Designing a minibinder for an RNA-binding S4 domain-containing protein

The target is an RNA-binding S4 domain-containing protein, or possibly one domain of it. The binding site spans a short helix with its neighboring strands and loop, plus an acidic, leucine-rich helix near the C-terminus.

Target sequence: MRVDKYLWCVRYYKTRNMVTEACRKNHITVNGQIAKPSREVFPMDKITFRKDQITYLITVLDIPQNRVGAKLVDIYRKDETPPETFAHLELLKLSKEHYRKSGTGRPTKKDRRDLDDLELGTDSTEL

Starting binder, a helical design of 94 residues: GVVDIIKEMNRALKKFVTSGERKKYARITRRLMRELERERAKMKDEDLKEVIRYILKFTRQLLGLPDDTPLAELMQALDVVRHHMVYYIYLKAQ

Predicted starting complex, target first:
Amino acid sequence: MRVDKYLWCVRYYKTRNMVTEACRKNHITVNGQIAKPSREVFPMDKITFRKDQITYLITVLDIPQNRVGAKLVDIYRKDETPPETFAHLELLKLSKEHYRKSGTGRPTKKDRRDLDDLELGTDSTEL
Amino acid sequence: GVVDIIKEMNRALKKFVTSGERKKYARITRRLMRELERERAKMKDEDLKEVIRYILKFTRQLLGLPDDTPLAELMQALDVVRHHMVYYIYLKAQ
Repeated sequence: MRVDKYLWCVRYYKTRNMVTEACRKNHITVNGQIAKPSREVFPMDKITFRKDQITYLITVLDIPQNRVGAKLVDIYRKDETPPETFAHLELLKLSKEHYRKSGTGRPTKKDRRDLDDLELGTDSTEL
Repeated sequence: GVVDIIKEMNRALKKFVTSGERKKYARITRRLMRELERERAKMKDEDLKEVIRYILKFTRQLLGLPDDTPLAELMQALDVVRHHMVYYIYLKAQ
């Protein structure tokens, strides 16, 4: 899949033309190389792009057939942008979601333990 | 439950990669995959079902890697499976 279509499919850009414009400005790299809009991307490729004053780093996990629903984008890509880059944005998101309350799920204590158990392997699943 | 099967699969896959007993842990993992498929068939949440489909897809790809696959490549494939397992738990919590 072309990188311009891919970044649109995983919802970093609202339109494919916005990705094409980003490519023309040399804002997009694939595996460390400046990418033309037609550059093909494959599983495990690393894409770096600058958008809204943020430099994103993502890994391609799979290639979607069409534009992906917002809840499913993490199936196809892993966002590896350093967390400190997002610290300011996360604070703003949490403030906004706090006032709305709707559409925000918070992990339960059990869900957080399950995540920890999975990442640690065995330690927290041993009783 | 689905989360318990995922945890068991994670443990079996770590041993598949690290133990030298690939046949044993591939068999254990395939049994757990069939259990996970049965639980998926009962589910109504289409987003969670889709994540499970990708857990199964990437697990099948990992188990299908040649016996002489370098450890670094096996670990990378395992990390892809684990990414989707983590995402399942995150999405379920919403």

Every effect described here comes from comparing computer-predicted interfaces, so neither structures nor outcomes are measured. Each round makes a substitution in the parent sequence, the best design so far.

Round 1. Q: What does H83Y do in the binder's fourth helix? A: The variant is predicted to bind far worse. His83 rests against target Leu61 and Lys78 and hydrogen-bonds to the backbone of target Asp74. With tyrosine, no reliable binding arrangement emerges, suggesting that another aromatic ring cannot simply stand in for histidine.

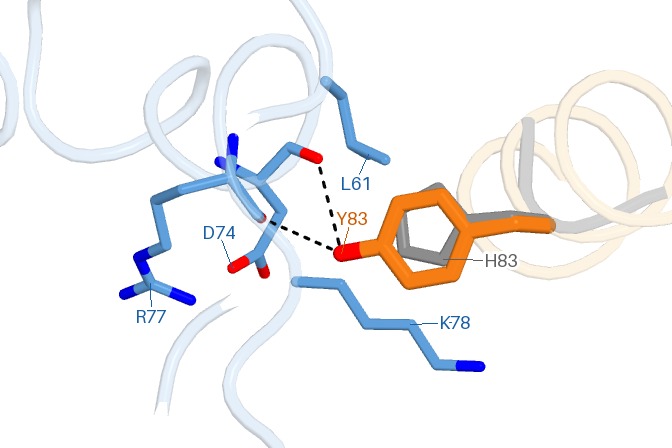
H83Y, with the old side chain in gray, the new one in orange, and target Leu61, Asp74, Arg77 and Lys78 in blue. Here and below, any dashes link polar atoms that lie close in one sampled model; the text follows the consensus of the predictions, so the two can differ.

Round 2. Q: What happens when E50D shortens an acidic side chain in the third helix? A: Predicted binding is much weaker. Glu50 lies against target Ile75, while the aspartate variant cannot be placed with confidence. The charge is unchanged, so glutamate's extra reach or its greater liking for helices may matter.

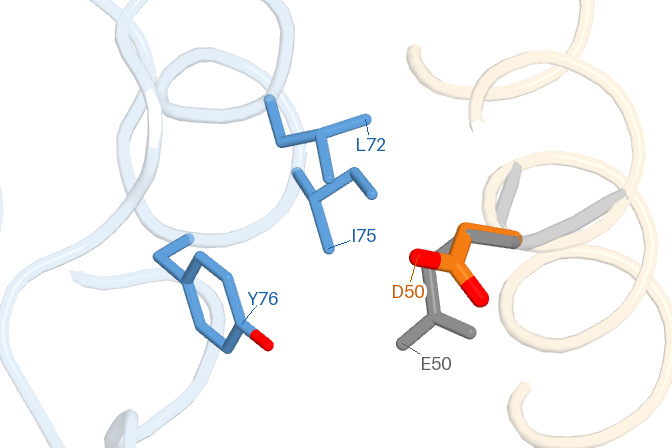
E50D overlaid on the parent's pose, with target Leu72, Ile75 and Tyr76.

Round 3. Q: How does Q61E, which adds a negative charge to the third helix, fare? A: This design is predicted to bind worse. Neither side chain keeps a steady hold on the target, and binder Arg82 gains a contact with target Thr122. The contacts do not explain the decline.

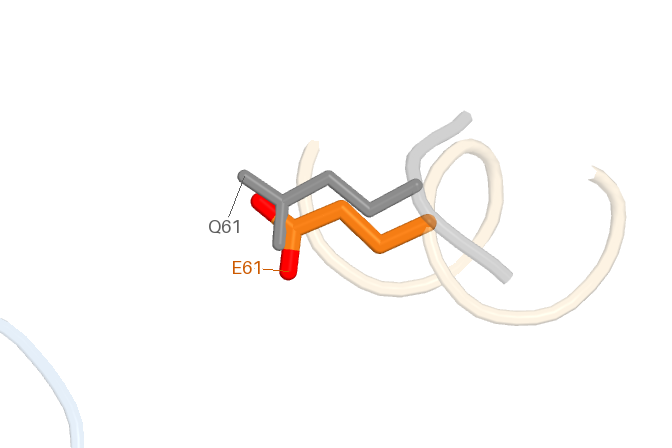
Q61E, with no target residue near enough to draw.

Round 4. Q: What follows from R11M in the first helix? A: Predicted binding is about the same. Arg11 only grazes target Gly121 and Thr122, and methionine makes no lasting contact. Elsewhere, binder Val80 meets target Leu61 and binder Tyr87 meets target Ile75, while binder Met85 leaves target Leu118. The parent sequence keeps arginine.

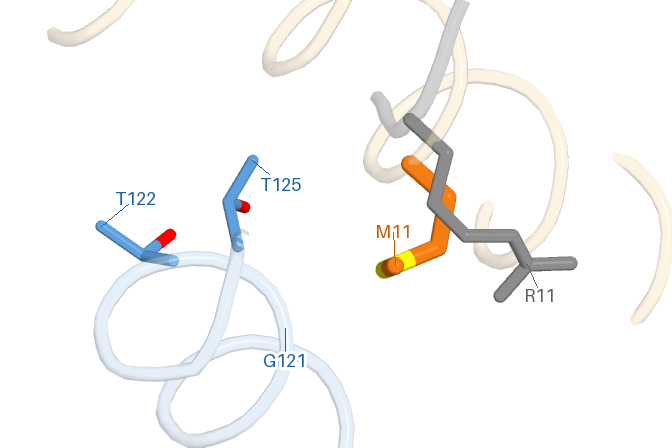
R11M beside target Gly121, Thr122 and Thr125.

Round 5. Q: What if H83I puts a branched hydrocarbon in the fourth helix? A: The result is far weaker predicted binding, with no dependable pose. Isoleucine might suit target Leu61, but its side chain cannot reproduce histidine's hydrogen bond to the target's Asp74 backbone.

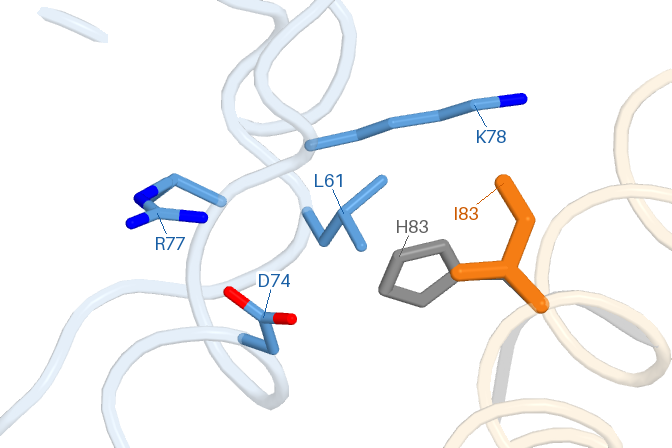
H83I overlaid on the parent's pose, with target Leu61, Asp74, Arg77 and Lys78.

Round 6. Q: How does the third helix respond to V51W? A: The variant is predicted to bind much worse. Val51 nestles against target Ile75, and with tryptophan the binder's placement becomes uncertain. The large double ring probably needs more room than this spot offers.

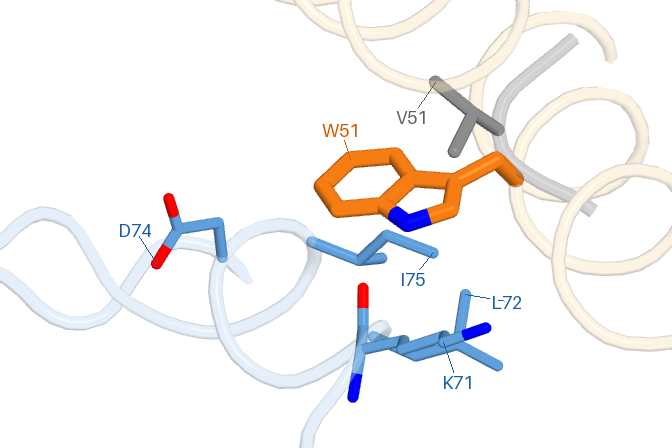
V51W overlaid on the parent's pose, with target Lys71, Leu72, Asp74 and Ile75.

Round 7. Q: What does A93S change near the end of the fourth helix? A: Predicted binding hardly moves. Serine touches target Pro107 and Asp111 just as alanine does, so the added hydroxyl seems tolerated without offering anything new. Alanine stays.

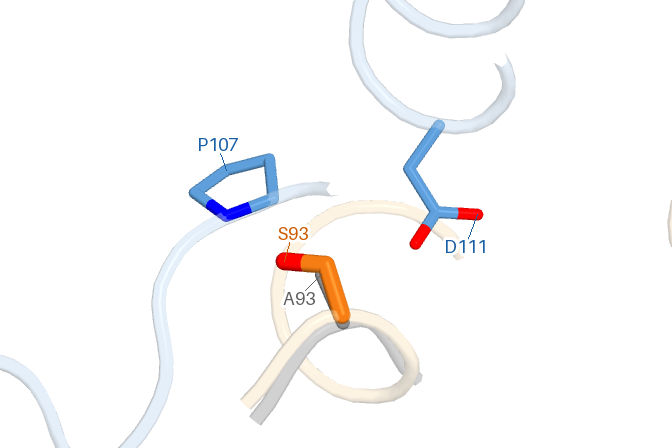
A93S next to target Pro107 and Asp111.

Round 8. Q: What is the effect of Q76W, earlier in the same helix? A: Predicted binding is weaker. Glutamine and tryptophan both lean on target Met44. Aromatic rings often pair well with methionine, and the retained contact leaves this loss unexplained.

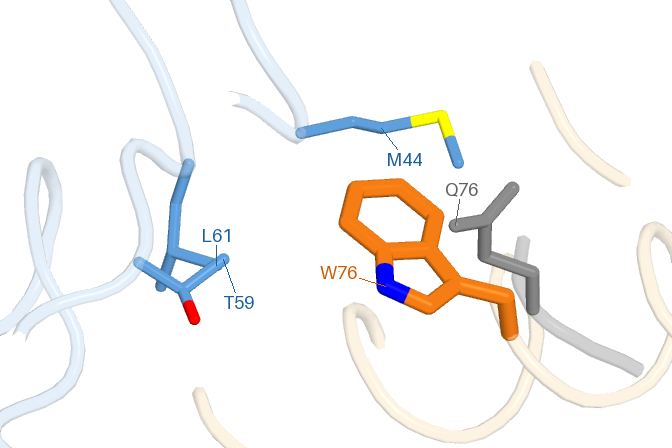
Q76W with target Met44, Thr59 and Leu61.

Round 9. Q: What about H83R, which brings a long, positive side chain to the fourth helix? A: It is predicted to bind far worse, and no trustworthy pose remains. Arginine can donate hydrogen bonds, yet it fares like tyrosine and isoleucine. Histidine's particular geometry may be what lets it fit by target Leu61 and Lys78 while bonding to the Asp74 backbone.

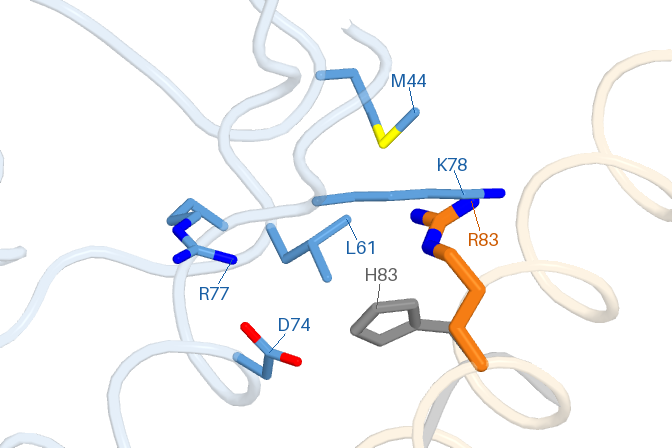
H83R overlaid on the parent's pose, with target Met44, Leu61, Asp74, Arg77 and Lys78.

Round 10. Q: What happens when L91E places a fourth-helix acid near a target lysine? A: Predicted binding becomes much weaker. Leu91 merely brushes target Lys71, yet the glutamate variant has no reliable placement. So light a contact hardly explains this; leucine might instead support the binder's own fold.

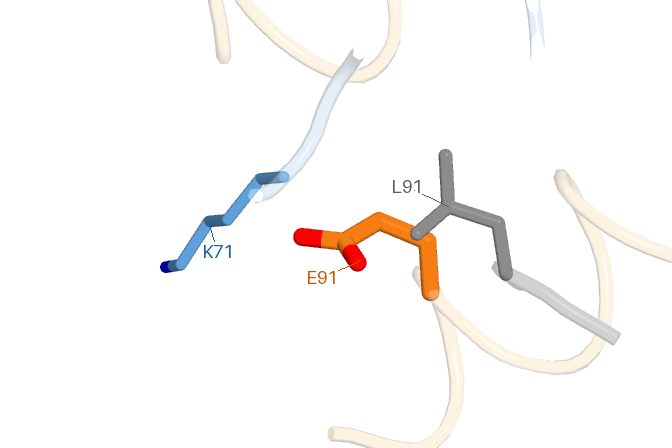
L91E beside target Lys71.

Round 11. Q: How does Y90R, one position earlier, turn out? A: The design is predicted to bind far better and becomes the parent sequence. Tyr90 only skims target Leu115, whereas arginine settles against it, and binder Tyr87 gains contact with target Ile75. Arginine's flexible carbon stem may fit the leucine better, and its charge may suit the acidic surroundings, although it forms no salt bridge here.

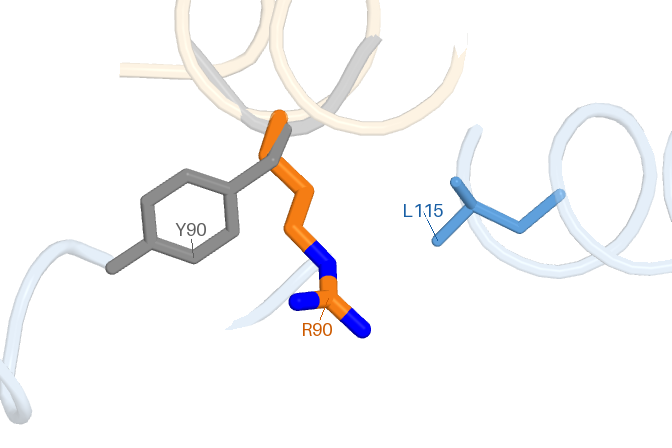
Y90R beside target Leu115.

Round 12. Q: What does K7M do in the first helix? A: Predicted binding is weaker than for the new parent sequence. Lys7 forms salt bridges with target Asp114 and Asp117, while uncharged methionine simply lies against target Asp114 and Leu118. Binder Asp4 gains a salt bridge to target Lys110, but binder Asp47, Glu50 and Arg82 give up some interactions. Losing lysine's charge pairing plausibly drives the decline.

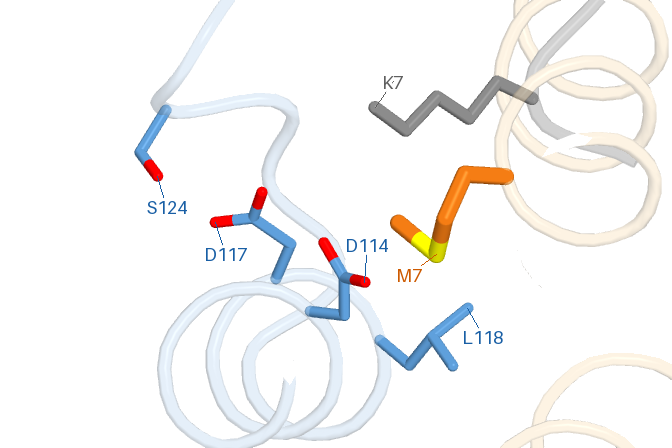
K7M with target Asp114, Asp117, Leu118 and Ser124.

Round 13. Q: What comes of R40H in the second helix? A: Predicted binding is essentially unchanged. Neither arginine nor histidine consistently touches the target, which probably explains the indifference. The substitution is not kept.

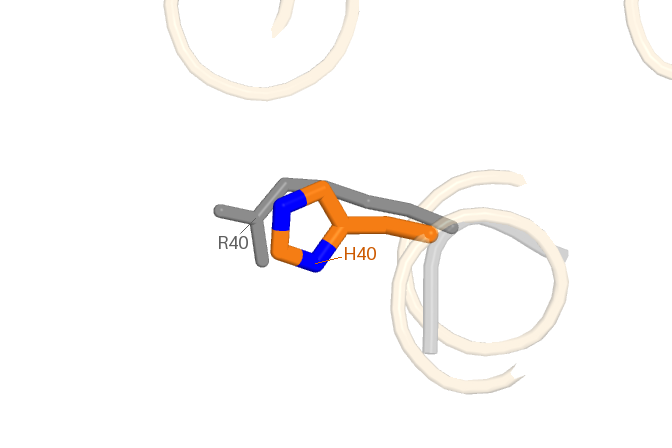
R40H, with no target residue within drawing distance.

Round 14. Q: What if H84W enlarges a ring in the fourth helix? A: Much weaker binding is predicted. His84 both presses against target Ile75 and hydrogen-bonds to its backbone, while the tryptophan variant finds no convincing pose. The bulkier ring may be unable to satisfy both the packing and the bond.

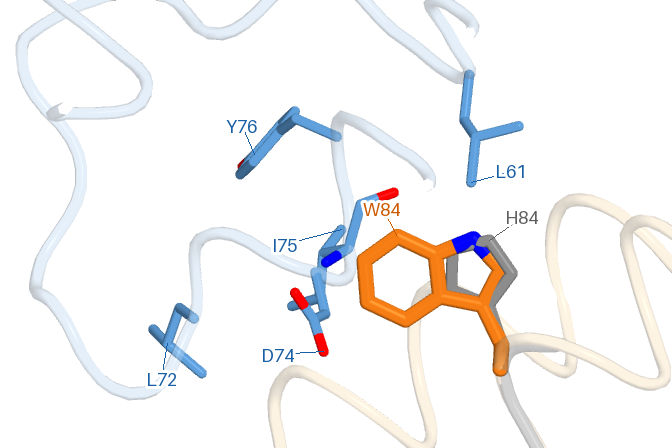
H84W overlaid on the parent's pose, with target Leu61, Leu72, Asp74, Ile75 and Tyr76.

Round 15. Q: How does Y87L fare, one turn further along? A: Predicted binding is stronger, and the substitution joins Y90R in the parent sequence. Leucine keeps tyrosine's contacts with target Asp74 and Ile75 but gives up its hydrogen bond to the backbone of target Lys71. Binder Asp47 also loses touch with that lysine. These losses do not explain the gain, though a smaller side chain may sit more comfortably here.

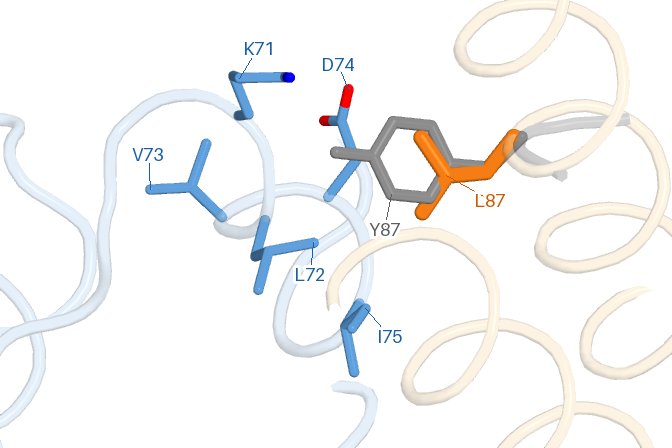
Y87L with target Lys71, Leu72, Val73, Asp74 and Ile75.

Round 16. Q: What does Q76E, an amide-to-acid swap in the fourth helix, bring? A: The variant is predicted to bind about as well and is not carried forward. Glutamate keeps glutamine's contact with target Met44. Taken with Q76W, this hints that size matters more than charge here.

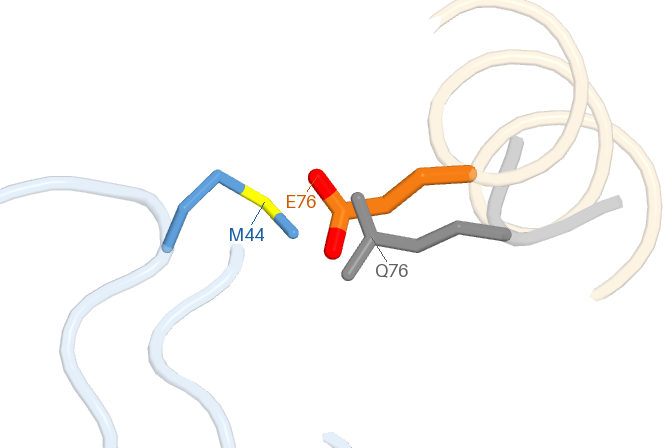
Q76E beside target Met44.

Round 17. Q: What happens when I89R adds a positive charge to the fourth helix? A: Predicted binding stays about level, so isoleucine remains. Ile89 sits against target Asp114, Leu115 and Leu118, whereas arginine has no steady partner and the binder shifts. Binder Arg90 gains a salt bridge to target Asp74, while binder Val3 and Lys7 lose their hold on target Asp114. The gain and losses may roughly cancel.

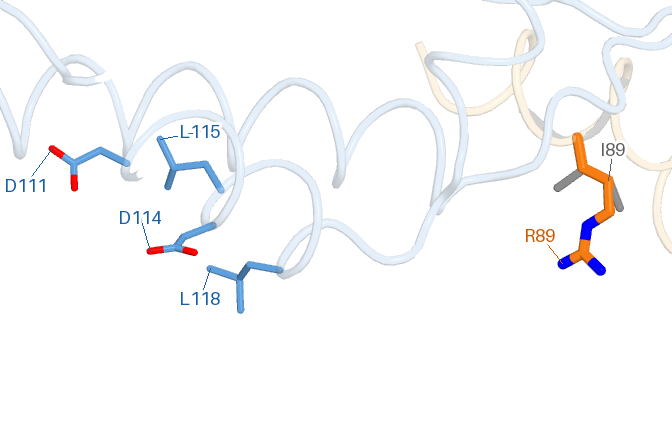
I89R with target Asp111, Asp114, Leu115 and Leu118.

The best design overall carries Y87L+Y90R and is predicted to bind far better than the start, with a confidently modelled interface.

Final sequence: GVVDIIKEMNRALKKFVTSGERKKYARITRRLMRELERERAKMKDEDLKEVIRYILKFTRQLLGLPDDTPLAELMQALDVVRHHMVLYIRLKAQ

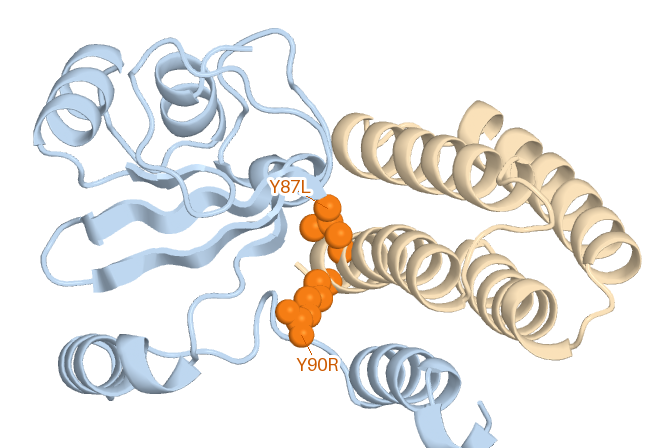
The final complex, with the target in pale blue, the binder in pale orange and the Y87L+Y90R side chains as orange spheres.

The predictions favor a close fit around target Asp74 and Ile75. On the binder, that means His83 and His84 for hydrogen bonds to the target backbone, compact Val51, glutamate over aspartate at 50, and leucine over tyrosine at 87. Binder Tyr54 and Lys57 extend this patch to target Tyr76 and Asp62, though no substitution tests them.

Along the target's acidic helix, the predictions favor long, positive side chains: binder Lys7 for salt bridges and Arg90 against target Leu115. They argue against tryptophan at binder positions 51, 76 and 84, glutamate at 61 and 91, and replacing His83. Binder positions 11, 40 and 93, by contrast, accept the substitutions tried with little predicted effect.